The starting design is a 79-residue minibinder set against Cse2/CasB, a type I-E CRISPR-associated protein.

Target sequence: MSGGTYLSFMRDADVRQVLLGWWGDLEINRADRATLRRCRSAGEVALHPAYHRLRRALRGSNSVNSEALAVVAGLLAHVRVDNPGLEFPAQMARPKGEGRGAAVSGLRFRRLLRIEQREDLLGPIIRVVALLGGKANVASLADSVYWWNENTRKRWALAYYENAPEEK

Starting binder sequence: NIYKKLYKQLARLYKYEARRGASDAILDSIAAAMLEAKKLSLEERGLLGGMTEDEQEQYTKEYVVDVMYSDDDDDDDDQ

This is the structural model for those sequences.
């Protein structure tokens, strides 16, 4: 992990593998997945043992923002298939077939970028994951939400518009 | 119309099955039925005019997704 204690799911392979292992275990531990999928807030997620297993696994070698991680855990319970080929914002932009518009509309994407508070992402991102058919880049989504700030939103805009068809 | 009523029942079924932890296959089947019922309801009411087939499909999908994850039993389909 470059930069000492800063957690990066995209740049640190060991941290990424902990996340992917935890996420993959939700397929086996379907009760945990179902419980996390019912959570409406980071506060609710923070009450569940599955979240604390992830938090403890990451704390061993990282400084962990518990509140950011709770939003991440709640969102990842809705991802069914890890799709690592593109960054998450590029996945939102890519059409699902020739001649089709972006998988996530530009209007919805711009509404996402107006969200400043990480905890307000939970509902909107769950809907995006559903629009993507439950397939998302787990590490990219997690990293973006964990570090939800102005620079992340700028990077999302660049990736989305670089990959989206022209809007009509 | 009959498709609007069907859509409402399917939306309630989806939320119930999701809450009790139903399999992804079951949830996908209900969601597919919701999409079709919603599309038929809008077509019957003439509310898809001015859209290409792709735009109609995307609009319908985004609408259904918002309903599937809403806290209330919102069945208002005004455009």
């Amino acid at each position: 992990m470059s930069g000492g204690t800063y957690l990066s799911f995209m740049r640190d392979a060991d941290v990424r593998q902990v996340l992917l292992g935890w996420w993959g275990d939700l397929e086996i531990n379907r009760a945990d997945r179902a419980t996390l999928r019912r959570c409406r807030s980071a506060g609710e997620v923070a009450l569940h043992p599955a979240y604390h297993r992830l938090r403890r696994a990451l704390r061993g070698s990282n400084s962990v923002n518990s509140e950011a991680l709770a939003v991440v855990a709640g969102l990842l319970a809705h991802v069914r298939v890890d799709n690592p080929g593109l960054e998450f914002p590029a996945q939102m932009a890519r059409p699902k077939g020739e001649g089709r518009g972006a998988a996530v509309s530009g209007l919805r994407f711009r509404r996402l970028l107006r969200i400043e508070q990480r905890e307000d992402l939970l509902g909107p991102i769950i809907r995006v994951v559903a629009l993507l058919g439950g397939k998302a880049n787990v590490a990219s989504l997690a990293d973006s939400v964990y570090w939800w700030n102005e620079n992340t939103r700028k990077r999302w805009a660049l990736a989305y518009y670089e990959n989206a068809p022209e809007e009509k | 119309n009959i498709y609007k009523k069907l859509y409402k029942q399917l939306a309630r079924l989806y939320k119930y099955e999701a809450r009790r932890g139903a399999s992804d296959a079951i949830l996908d089947s209900i969601a597919a039925a919701m999409l079709e019922a919603k599309k038929l309801s809008l077509e019957e009411r003439g509310l898809l005019g001015g859209m290409t087939e792709d735009e109609q499909e995307q609009y319908t999908k985004e609408y259904v997704v918002d309903v599937m994850y809403s806290d209330d039993d919102d069945d208002d389909d005004d455009q």

The binder's helix 3 lies along the target's R100 to R108 stretch and the helix bearing R127, A130 and L131. On binder helix 2, D24 forms salt bridges with target R33, R37 and R80, and D28 also pairs with R80. All structures and binding effects here are model predictions, so experiments might show otherwise.

## Mutant 1: Y69W

True or false: Y69W is predicted to weaken binding. True, and by a large margin.

Binder Y69, on helix 3, rests against target I126, R127 and A130, and its backbone hydrogen-bonds to R127. With tryptophan, the model cannot place the binder reliably. The larger ring may not fit this surface.

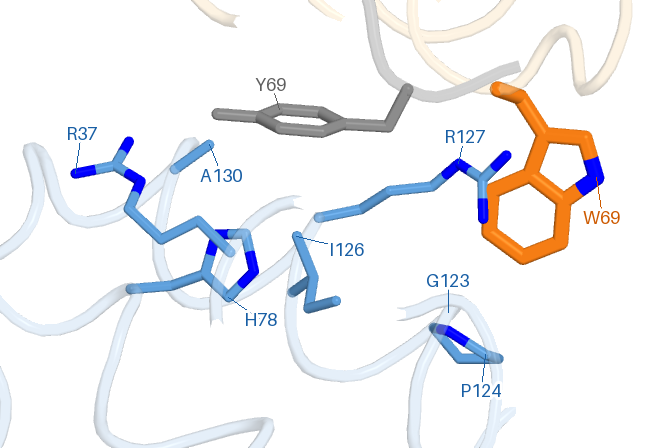
Y69W, overlaid on the earlier pose near target I126, R127 and A130, with the old side chain gray, the new one orange and target residues blue. Only one of the repeated predictions is pictured each time, with dashes for its possible hydrogen bonds; the text goes by what most predictions agree on, which may be fewer bonds.

## Mutant 2: E62L

Is the predicted effect of E62L on affinity positive, negative or null? Strongly negative.

Binder E62, on helix 3, hydrogen-bonds to the backbone and side chain of target S105, forms a salt bridge with R108 and lies against L131. Leucine cannot supply those polar bonds, which probably explains why no dependable complex emerges.

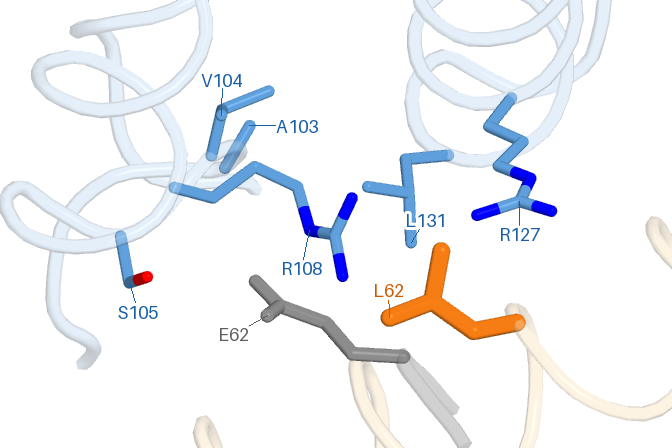
E62L near target S105, R108 and L131.

## Mutant 3: E62I

Does E62I help, hurt or leave predicted binding alone? It hurts badly.

The binder's placement again becomes uncertain. Isoleucine is shaped differently from leucine but is equally unable to bond with target S105 or R108, suggesting that nonpolar bulk beside L131 is not enough.

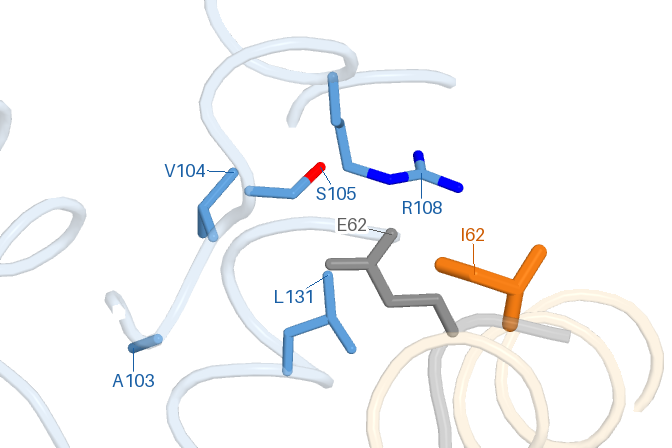
E62I near target S105, R108 and L131.

## Mutant 4: D71E

Agree or disagree: D71E is predicted to bind better than the running best. Agree, and it becomes the running best.

Binder D71, in the loop after helix 3, forms a salt bridge with target R40. Glutamate keeps the charge on a longer arm, yet only grazes R40 in this model, so the contacts do not explain the gain.

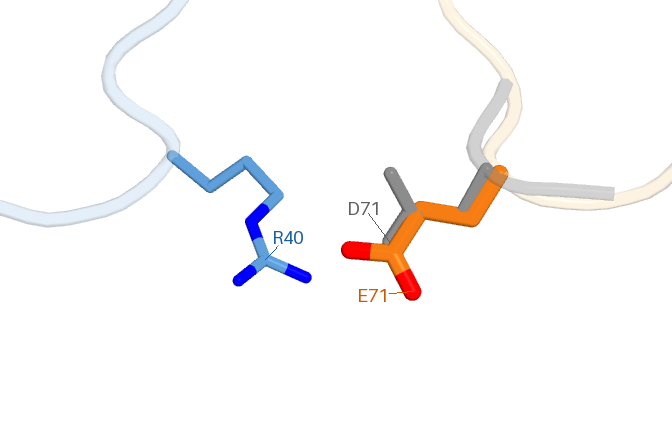
D71E beside target R40.

## Mutant 5: R19Q

True or false: R19Q lowers predicted affinity. True, it falls sharply.

Binder R19, on helix 1, hydrogen-bonds through its backbone to target R38. Glutamine has the same backbone, yet the mutant has no trustworthy binding arrangement. That bond alone does not account for the result.

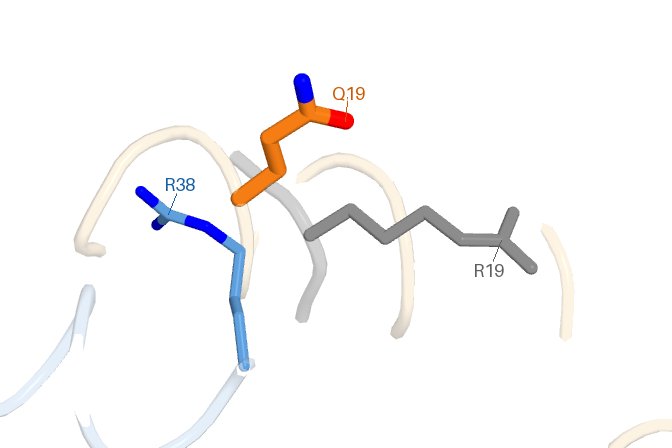
R19Q beside target R38.

## Mutant 6: E62Q

Is the modelled effect of E62Q on affinity positive, negative or null? Negative, and large.

Glutamine keeps glutamate's size and can still hydrogen-bond, but it cannot form the salt bridge with target R108. The model again finds no reliable fit. Together with leucine and isoleucine, this points to negative charge as what binder position 62 needs.

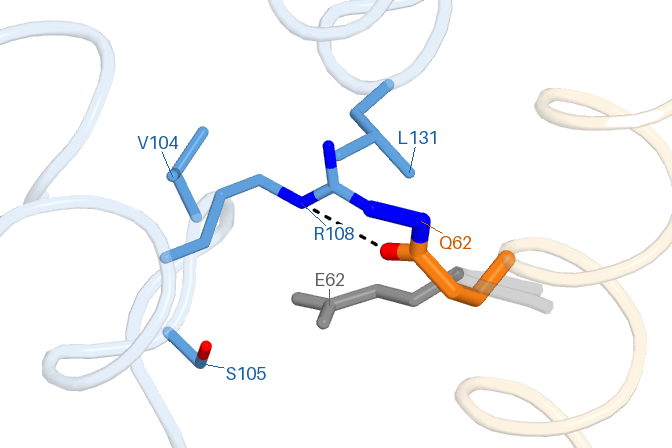
E62Q near target S105, R108 and L131.

## Mutant 7: D75F

Rate D75F for predicted binding: helps, hurts or neutral? It helps, and joins D71E in the running best.

Position 75 lies in the binder's acidic tail. Neither the aspartate nor the uncharged, aromatic phenylalanine keeps hold of the target, so the contacts offer no reason for the improvement.

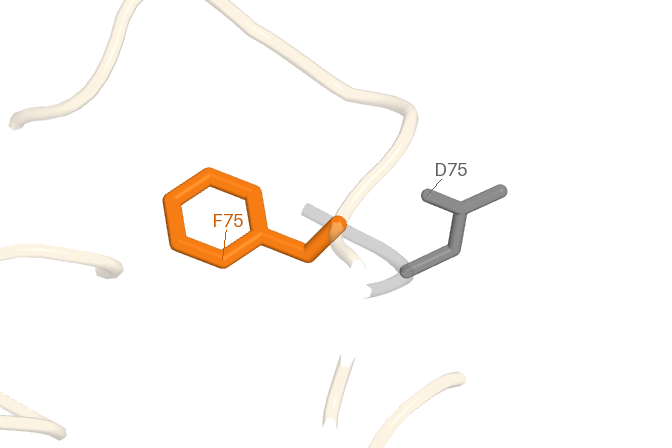
D75F, with no target residue near enough to draw.

## Mutant 8: R19E/D54H/D66E

Agree or disagree: R19E/D54H/D66E should bind better than the running best in the model. Disagree; its predicted binding is far worse.

In the running best, binder R19 just brushes target R38. On helix 3, D54 pairs with target K96 and R100 and hydrogen-bonds to the G101 backbone, while D66 pairs with target R108 and R127. The mutations reverse one charge, remove another and move a third farther out. The binder can no longer be placed with confidence, but no single mutation can be blamed.

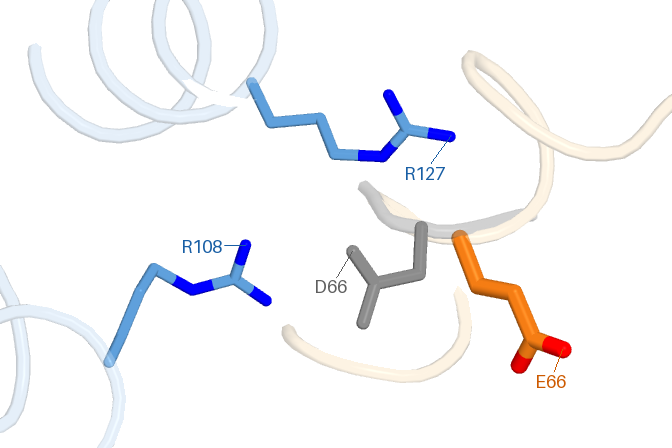
D66E, overlaid on the earlier pose near target R108 and R127.

## Mutant 9: D66N

True or false: D66N makes a weaker binder in the prediction. True, much weaker.

Asparagine is close to aspartate in shape but neutral, so it cannot keep the salt bridges with target R108 and R127. No convincing complex results. Charge probably matters here, though the previous mutant leaves open whether glutamate would serve.

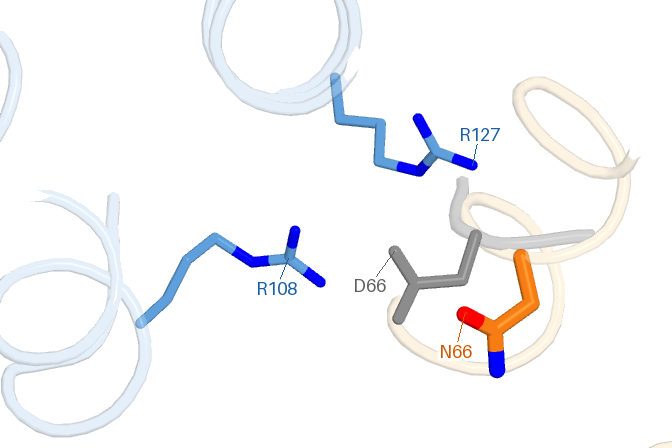
D66N, overlaid on the earlier pose near target R108 and R127.

## Mutant 10: E43Q

Is the computed effect of E43Q on affinity positive, negative or null? Essentially null, so it is not kept.

Binder position 43, on helix 2, has no lasting target contact with either side chain. A salt bridge appears between binder E55 and target K168, without evident benefit.

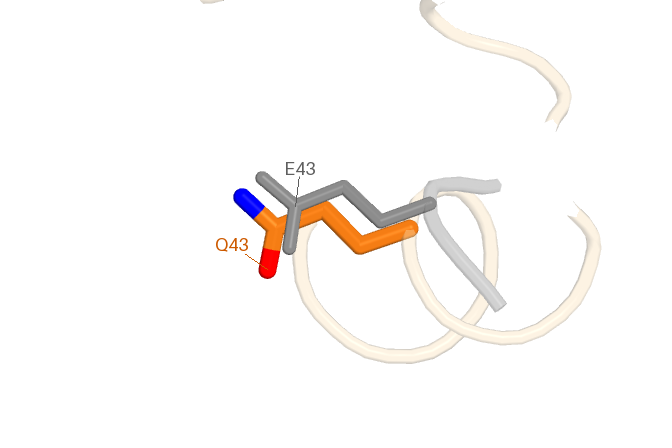
E43Q, with no target residue close enough to show.

## Mutant 11: S29A

Does S29A help, hurt or make no difference to predicted binding? It helps, and is carried forward.

Neither serine nor alanine at this helix 2 position engages the target steadily, but binder R19 now settles against target R38. Alanine favors helices more than serine does, so it may steady the binder's fold.

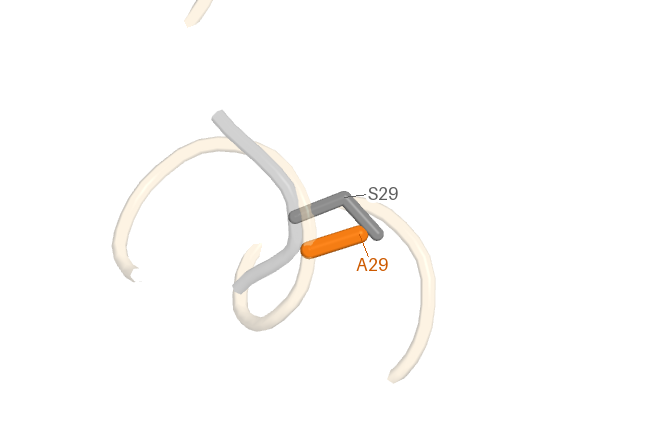
S29A, with no target residue in drawing range.

## Mutant 12: L40K

Agree or disagree: L40K beats the running best in predicted affinity. Disagree; it does worse.

Binder position 40, on helix 2, makes no regular target contact before or after. Lysine might disturb the binder's own packing or add unwelcome positive charge against an arginine-rich target, but the contacts show no cause.

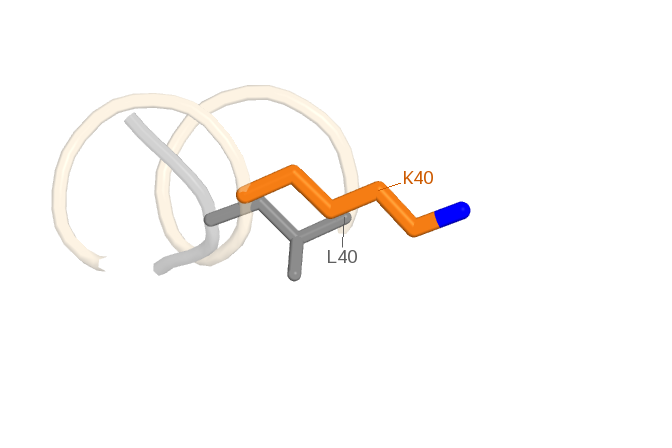
L40K, with no target residue near enough to draw.

## Mutant 13: A22V

True or false: A22V is expected to weaken binding. True, the prediction worsens.

Binder A22, in the loop before helix 2, lightly touches target R30, and valine loses that contact. Target K96 also loses its salt bridge with binder D54 and its hydrogen bond with binder Q58. The branched side chain may alter the loop and shift how the binder sits.

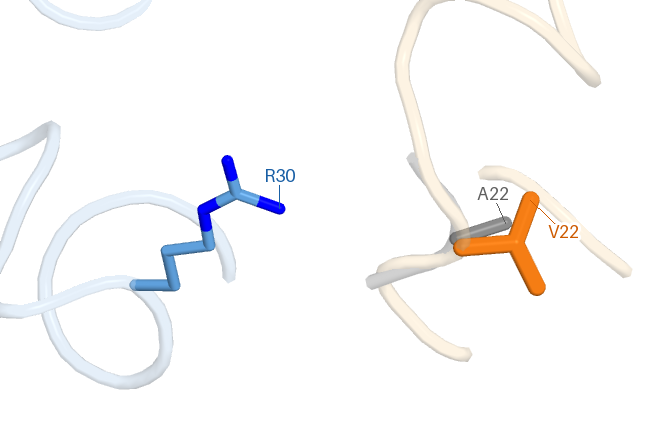
A22V beside target R30.

## Mutant 14: S23D/D54E/E71D

Is the predicted effect of S23D/D54E/E71D on affinity positive, negative or null? Negative.

Binder D23 forms a salt bridge with target R30, which serine only skimmed, and D71 adds one with target R40, where glutamate simply packed. However, E54 merely grazes target G99 and R100, giving up aspartate's bonds to K96, R100 and G101. Binder Q58 also loses its bond to K96. These losses may outweigh the gains, but the mutant also undoes the helpful D71E, so the cause is not isolated.

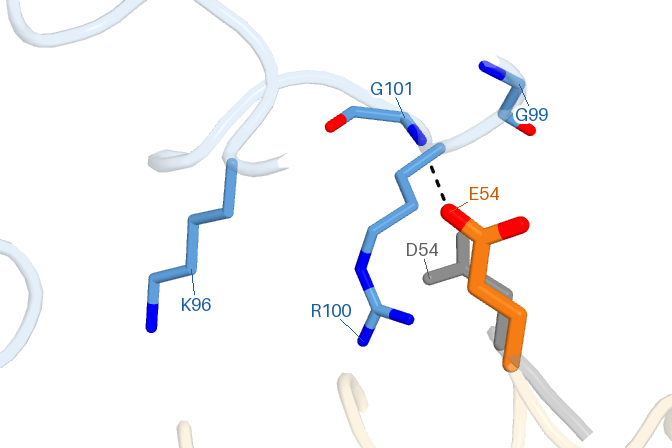
D54E near target K96, G99, R100 and G101.

## Mutant 15: T52S/Q58L/V64T

Rate T52S/Q58L/V64T for modelled binding: helps, hurts or neutral? It helps, and all three mutations enter the running best.

On binder helix 3, Q58 hydrogen-bonds to target K96 and the A103 backbone, whereas L58 lies against target S105. Binder D54 loses its salt bridge with K96, and binder K61 comes close to that like charge. Loop position 52 and helix position 64 have no sustained target contact either way. Leucine's packing may offset the polar losses, but the credit belongs to the set.

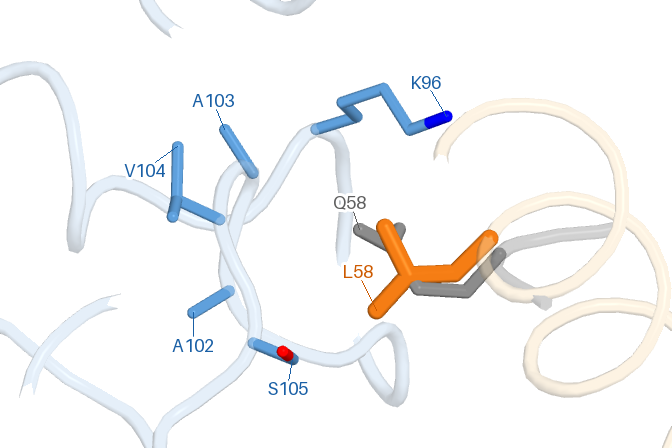
Q58L near target K96, A103 and S105.

## Mutant 16: E43Q

Agree or disagree: on this updated background, E43Q is predicted to bind better than the running best. Disagree; predicted binding is about equal, and E43 stays.

Binder position 43 still has no steady partner on the target. Binder R19 stops packing against target R38, with little apparent cost.

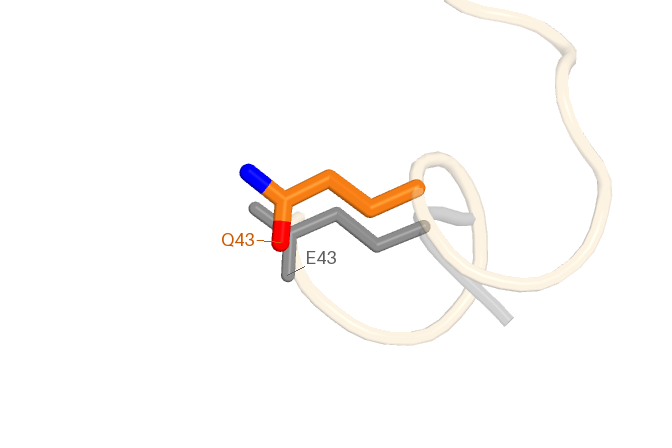
E43Q, with no target residue close enough to show.

## The resulting design

The overall best is mutant 15, carrying S29A/T52S/Q58L/V64T/D71E/D75F. Its predicted binding is far better than the starting design's, and its interface is modelled with confidence. Here binder E71 both packs against target R40 and forms a salt bridge with it.

Final binder sequence: NIYKKLYKQLARLYKYEARRGASDAILDAIAAAMLEAKKLSLEERGLLGGMSEDEQELYTKEYTVDVMYSEDDDFDDDQ

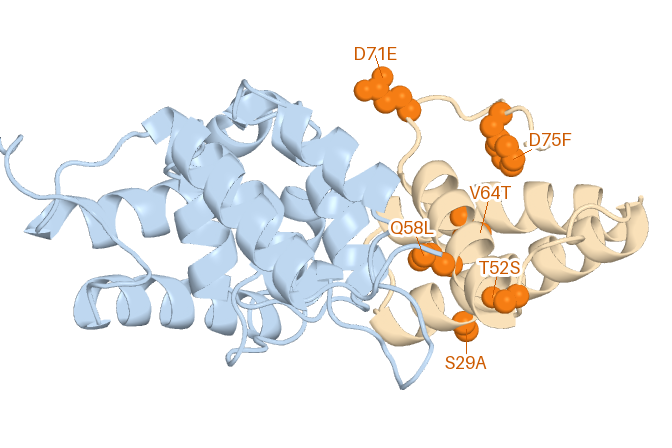
The final complex, with the target pale blue, the binder pale orange and side chains that differ from the start as orange spheres.

## What this target wants

The predictions favor acidic side chains facing the target's arginines. The clearest cases are binder E62, against target S105 and R108, and binder D66, against target R108 and R127. Binder D54 and E57 hold target R100, binder D24 and D28 meet the target patch around R80, and glutamate is preferred at binder position 71, beside target R40. D24, D28 and E57 are never varied, so their support is structural only.

Alongside these charges, binder V65 and Y69 cover the target surface formed by I126, R127, A130 and L131. The models also favor keeping binder R19 beside target R38, alanine at binder position 29 and phenylalanine at 75. Leucine at 58 appears only as part of a favorable set.

The predictions argue against neutralizing binder positions 62 or 66, enlarging Y69 to tryptophan, or introducing R19Q, A22V or L40K. Replacing D54 deserves caution, though it is only tested in combination, and extra salt bridges do not by themselves ensure better predicted binding.